# Mutating a minibinder against an Actinomyces RNA ligase family protein

The target is a 2'-5' RNA ligase family protein from Actinomyces. Its binding site is built largely from loops, with helices and strands alongside, and it mixes hydrophobic side chains, charged groups and exposed backbone.

Target sequence: MDLPVPTDRERVIGLTVPVPEPWASQVRSARAAAGDPLAHTAPHVTILPPTLIPADGLPAVTSFLGTTLTGVPAFTVHLAGVESFEPVSPVVYLALTQGARECTDLQARVRSADGPLCGELRFPYHPHVTLAHLPDHRAQDRAARVGRGIEAVFVVEHLHLHELGADGSSTYLRSLPLGVRDAG

Starting binder, 93 residues: SSAAHAFNDDYMTEVYLHLLAAYFYADKGKTDKAEKQLEKAEAAAEEVSEDDKEEVEKDLDMLRDFMENGNMTDEFQELIDNLSRAFKFNLFR

In silico complex, binder last:
Amino acid sequence: MDLPVPTDRERVIGLTVPVPEPWASQVRSARAAAGDPLAHTAPHVTILPPTLIPADGLPAVTSFLGTTLTGVPAFTVHLAGVESFEPVSPVVYLALTQGARECTDLQARVRSADGPLCGELRFPYHPHVTLAHLPDHRAQDRAARVGRGIEAVFVVEHLHLHELGADGSSTYLRSLPLGVRDAG
Amino acid sequence: SSAAHAFNDDYMTEVYLHLLAAYFYADKGKTDKAEKQLEKAEAAAEEVSEDDKEEVEKDLDMLRDFMENGNMTDEFQELIDNLSRAFKFNLFR
């Protein structure tokens, strides 16, 4: 597993944009075509990847996120087109043709130097929706074929905060709303 | 400003994603794929902020030197190692 390993004084959290139905089911179908063992997990765009926090820090982190996110207007995501992170990572994904800049800004705000999730090393961030994460290129091709038929458009009005267990399990904690959508 | 920063972060990520991909292909002897990735890194580099251009061009020069001459300097190795770790943290789910 590539997740950070918490001590008994640490927890692992993540922050995501959920992909709504009917497109969530379409993404899960692409994952099933690849035989991805995580085919049933909720499709999403990651804003905060798995991140260690102090075990007693969750209330402060949650309050910080709530305040930070309400300052960001709701925005549109458009998903279309299949790309690959090979050779860097064995990941085939559905691309954001709209909303990538907004996701990048969210990630930067969440990791603000003034906040409890302050960034450390420079991170290449590339928002995406995973269609397959496994080394078998023929399996990746099966997911890609299904994925090329997917086109999604939705407004992001909230993010999901979740906790990750050492076994890779994800536990939903709460939804955190964005601000009012800009008129433009 | 925040908008200019977010824009530069997008192109910075593209530069270094393609730089790392070019390195992996070149290291495996897949020269044509490495060159295609270098071209993508260079295209993204044209769009980074002026504040970042010098750093980006230095890093691309190290990649070009590795691809052309096989030179793996300590500085370039450290860049590759840092990028590989950062991608591992940012792309996993």

Every structure here is a computer prediction, and every outcome comes from comparing such predictions rather than from measurement.

At the start, the binder's helix 1 lays L17, L20, A21, F24 and Y25 against the target's F85–V88 loop. Binder T13 and part of helix 4 meet a second target loop, around P124. Each mutant is made from the best design so far, the incumbent, and compared with it. Mutations always refer to binder residues.

## K88→H

K88, in helix 4, has no consistent contact with the target. Changing it to histidine is predicted to destabilize the complex, so the starting design stays.

The mutant cannot be placed reliably on the target, and the contacts do not explain the loss.

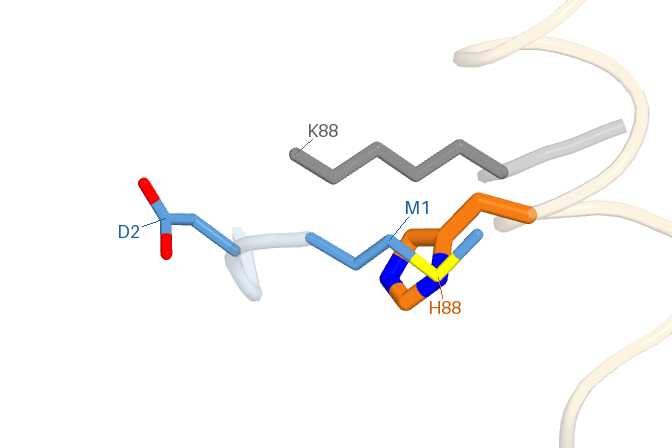
K88→H beside target M1 and D2, with the old side chain gray, the new one orange and target residues blue. Here and below, any dashes link polar atoms that lie close in one sampled model; the description keeps to bonds found in a majority of the models.

## A21→I

A21, in helix 1, rests against target P87. With isoleucine here, predicted affinity falls far below the incumbent's.

No dependable binding arrangement emerges. Alanine probably lets the helix lie close to the proline ring, in a space too shallow for a larger, branched side chain.

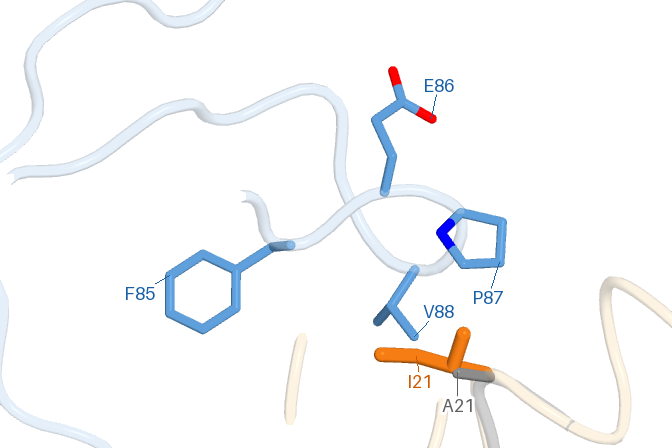
A21→I, overlaid on the earlier design's pose, with target F85, E86, P87 and V88.

## Y25→H/L91→Q

Y25 in helix 1 touches target P87, while L91 in helix 4 touches target F85. Bearing both mutations, the binder is expected to bind far less strongly.

Its position on the target becomes uncertain. Both replacements bring more polar groups to nonpolar surfaces, a plausible cost, but their effects cannot be separated.

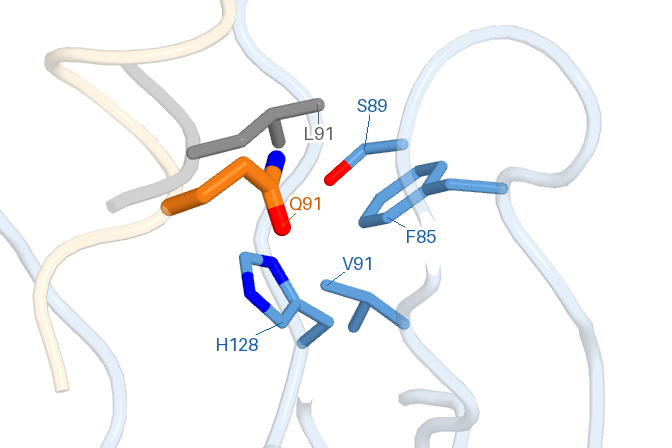
L91→Q with target F85, S89, V91 and H128.

## F87→Y/R93→H

F87 in helix 4 spans target V88 and P124, and the binder's terminal R93 grazes target L38, H44, T46 and T130. This pair of mutations likely makes a much looser binder than the incumbent.

The prediction settles on no trustworthy pose. Tyrosine may bury a hydroxyl without a partner, or histidine may lack arginine's reach, and either could be responsible.

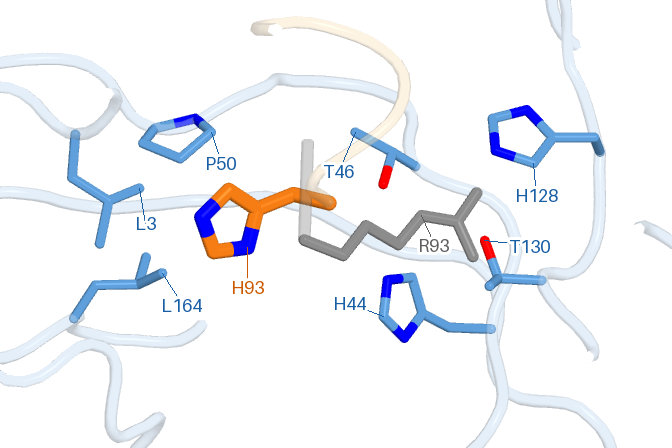
R93→H among target residues including H44, T46, H128 and T130.

## D9→L

D9, in helix 1, has no lasting partner on the target. The computed outcome of leucine here is strongly positive for binding, and this mutant becomes the incumbent.

L9 packs against T104 in a target helix. Elsewhere, binder S2 gains a hydrogen bond to target D105, binder F7 meets target R101, and binder N90 hydrogen-bonds to the backbone of target L121. Exchanging a carboxylate, which is costly to bury, for a hydrophobic group seems to let the start of helix 1 settle onto the target.

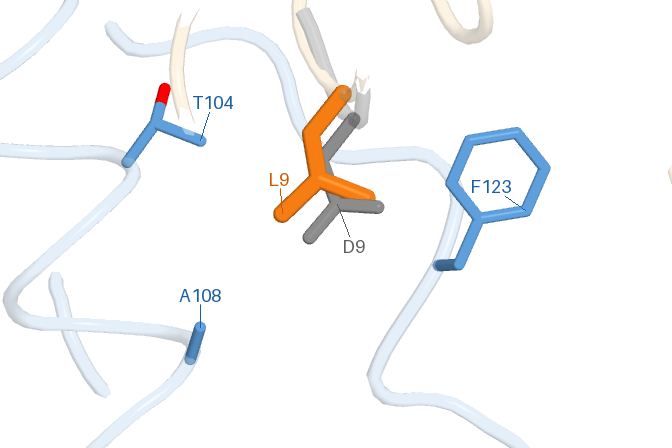
D9→L with target T104, A108 and F123.

## R93→M

In the new incumbent, R93 forms a salt bridge with target D36, leans on target L38, and makes backbone hydrogen bonds to target H44 and T46. With methionine, the binder's modelled hold loosens, so arginine stays.

The backbone bonds survive, but the D36 and L38 contacts vanish. A new contact between binder A6 and target T104 apparently cannot make up for them, suggesting that the charged side chain matters here.

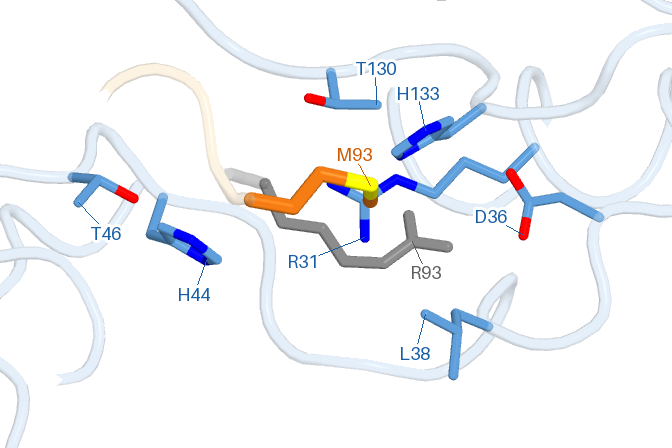
R93→M with target residues including D36, L38, H44 and T46.

## D10→M/F92→Q

D10 in helix 1 touches and hydrogen-bonds to target T104. F92, in the binder's tail, lies against target M1, L3 and P50. Together, the mutations are predicted to stabilize the complex, and both are carried forward.

M10 stretches across target A100, R101 and T104, while Q92 touches target D2 and hydrogen-bonds to its backbone. Nearby contacts shift: binder A3 gains target R101, for instance, while binder F89 and N90 lose target L121. Flexible methionine may suit the nonpolar parts of the target helix, although neither mutation is tested alone.

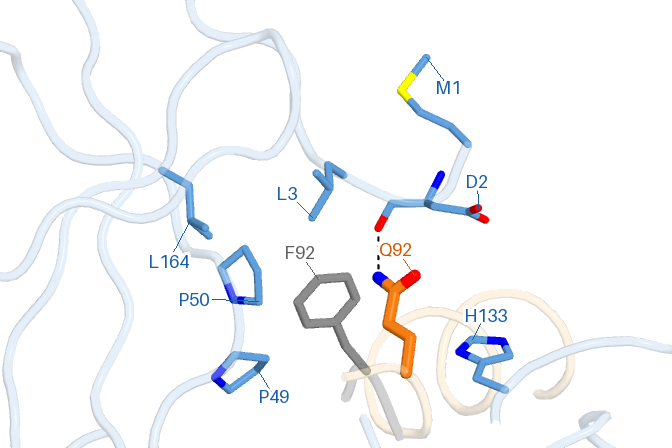
F92→Q with target residues including M1, D2, L3 and P50.

## T13→I/A86→Y

T13 in helix 1 nestles against target P124, Y125 and H126, hydrogen-bonding to the Y125 backbone. A86 in helix 4 touches target F123 and P124. Predicted affinity for the double mutant drops sharply from the incumbent's.

I13 keeps the packing but has no hydroxyl for the hydrogen bond. Y86 makes its own bonds to the loop's backbone, yet binder F87 and N90 lose their contacts with target P124. The lost threonine bond, crowding by tyrosine, or both could be to blame. New hydrogen bonds do not guarantee a better interface.

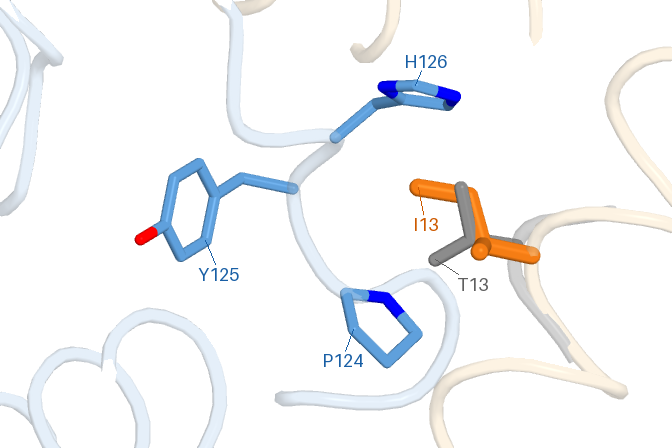
T13→I with target P124, Y125 and H126.

## L20→V

L20, in helix 1, contacts target V88. Carrying valine instead, the binder is expected to bind with about the same strength, and the incumbent stays.

V20 still reaches V88, so a smaller hydrophobic side chain appears sufficient.

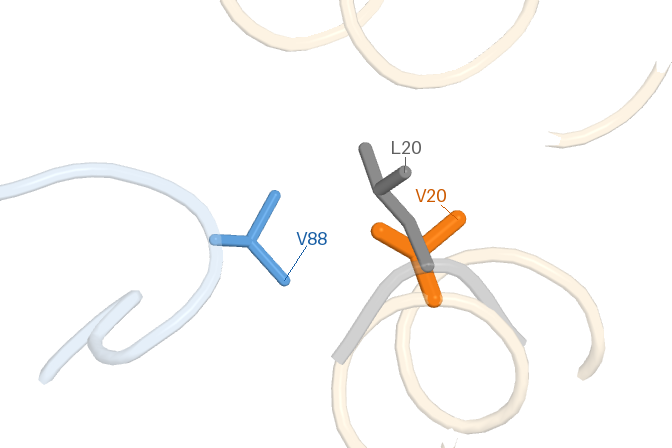
L20→V beside target V88.

## N90→F/Q92→W

N90 in helix 4 hydrogen-bonds to the backbone of target P124, and Q92 in the tail does likewise with target D2. The aromatic replacements are predicted to leave the binder neither appreciably tighter nor looser, and are not kept.

F90 lies against target P49 and P124, and W92 covers target M1, L3 and P50. The added hydrophobic packing may roughly repay the lost hydrogen bonds.

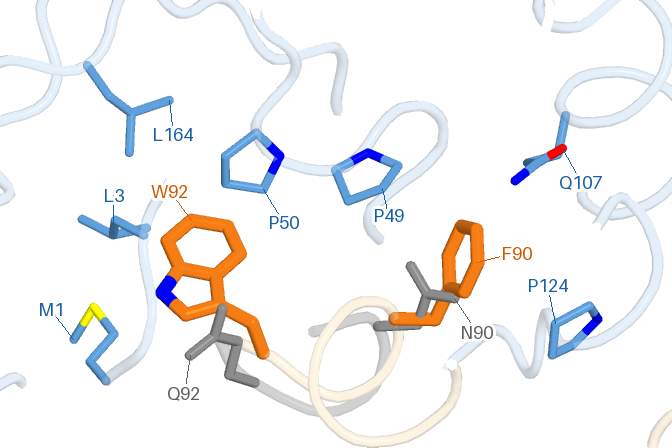
N90→F/Q92→W with target residues including M1, L3, P49, P50 and P124.

## Y25→I/F89→L

Y25 rests on target P87, and F89 in helix 4 rests on target P49. The computed result is essentially flat for binding, leaving the incumbent in place.

I25 retains the P87 contact, while L89 switches to target L121. Aromatic rings seem dispensable at these positions, at least when swapped together for other hydrophobic groups.

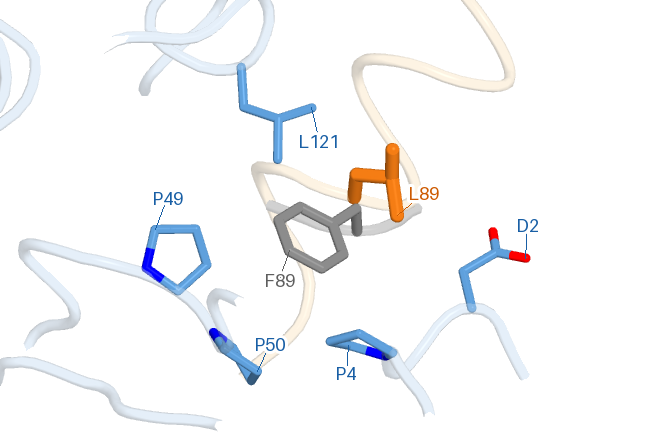
F89→L with target residues including P49, P50 and L121.

## E55→I/F89→R

E55, in helix 3, forms a salt bridge with target R122, and F89 touches target P49. With these mutations, the predicted hold is about unchanged, and neither is adopted.

The salt bridge disappears and R89 only skims P49, while binder L9 picks up target F123. The bridge may contribute little, as is common when charges are exposed to water.

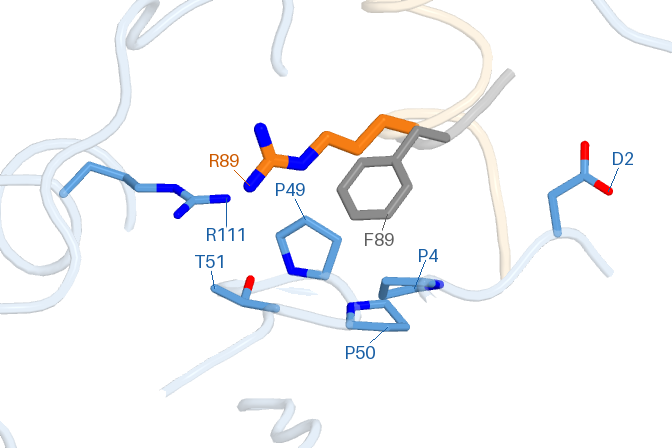
F89→R with target residues including P49, P50, T51 and R111.

## L17→I/Y25→T

In helix 1, L17 reaches both F85 and V88 of the target, and Y25 covers target P87. The pair is predicted to destabilize the complex relative to the incumbent.

I17 keeps F85 but loses V88, and T25 hardly reaches P87. A salt bridge that the incumbent makes between binder K88 and target D2 also goes. Thinner packing along the loop is a reasonable explanation, though each mutation's share is unknown.

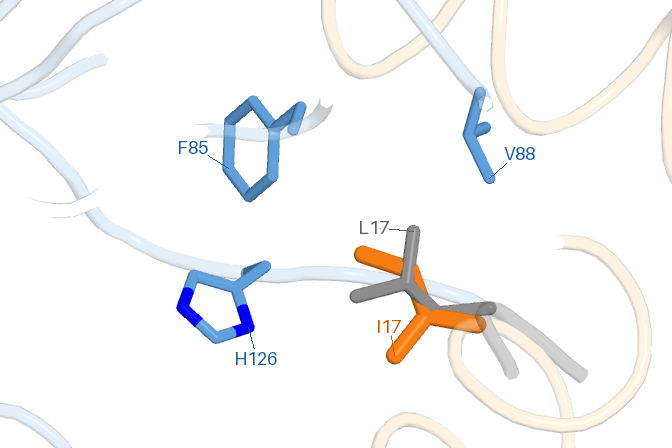
L17→I with target F85, V88 and H126.

## E55→Y/F89→M

Binder E55 pairs with target R122, and binder F89 sits on target P49. With tyrosine and methionine in their places, modelled affinity is roughly retained, and the incumbent stands.

Y55 finds no stable partner, M89 only brushes target M1 and P49, and binder N90 adds packing against target P124. This again suggests that positions 55 and 89 bear little of the load.

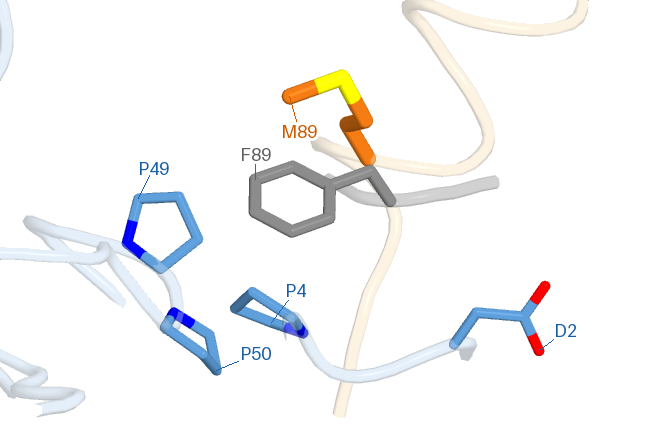
F89→M with target D2, P4, P49 and P50.

## F24→I/N82→Y

F24 in helix 1 contacts target P87 and V88, while N82 in helix 4 makes no persistent contact. With both substitutions, the binder is predicted to bind more strongly, and it becomes the incumbent.

I24 preserves the same contacts. Y82 lies against target L121 and hydrogen-bonds to the backbone of target F123. Binder R85 also meets L121 and gains a salt bridge with target E120, though binder L91 loses its contact with target S89. Broader coverage of the E120–H126 loop may explain the gain, but neither mutation is isolated.

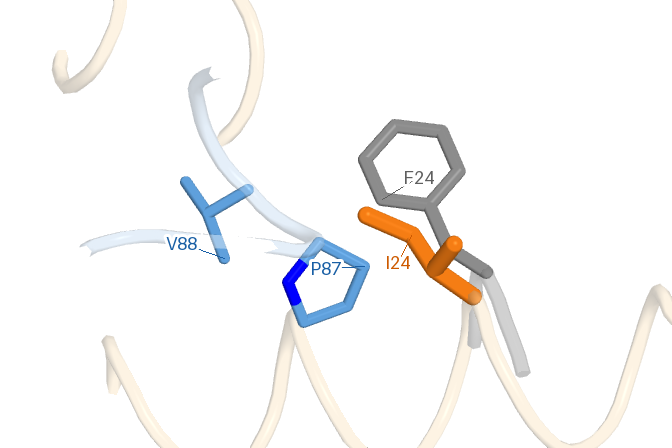
F24→I with target P87 and V88.

## The design with D9→L/D10→M/F24→I/N82→Y/F92→Q

This last incumbent is the best design overall. Its interface is confidently modelled, and its predicted binding is far better than that of the starting design.

Final sequence: SSAAHAFNLMYMTEVYLHLLAAYIYADKGKTDKAEKQLEKAEAAAEEVSEDDKEEVEKDLDMLRDFMENGNMTDEFQELIDYLSRAFKFNLQR

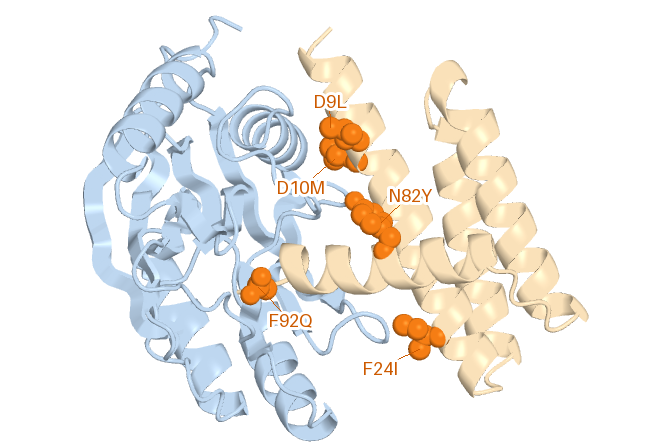
The whole final complex, with the target pale blue, the binder pale orange and side chains that differ from the start as orange spheres.

## What this target wants from a binder

The predictions favor hydrophobic side chains facing the target helix around T104. Binder L9 has the clearest support, while M10 arrives as part of a favorable pair.

Along the target's F85–V88 loop, they favor a small residue at binder position 21, surrounded by nonpolar packing from positions 17, 20, 24, 25, 87 and 91. Smaller hydrophobic groups appear acceptable at 20, 24 and 25.

At the target's E120–H126 loop, the favored design combines packing with hydrogen bonds to the target backbone, through binder T13, Y82 and N90. At the binder's tail, the predictions prefer arginine at 93, within reach of target D36. Binder positions 55 and 89 look permissive, and 90 and 92 together accept aromatic replacements.

The predictions argue against aspartate at binder position 9, branched bulk at 21, histidine at 88 and an uncharged replacement at 93. They also disfavor Y25→H/L91→Q, F87→Y/R93→H, T13→I/A86→Y and L17→I/Y25→T, although those warnings apply to each pair as a whole.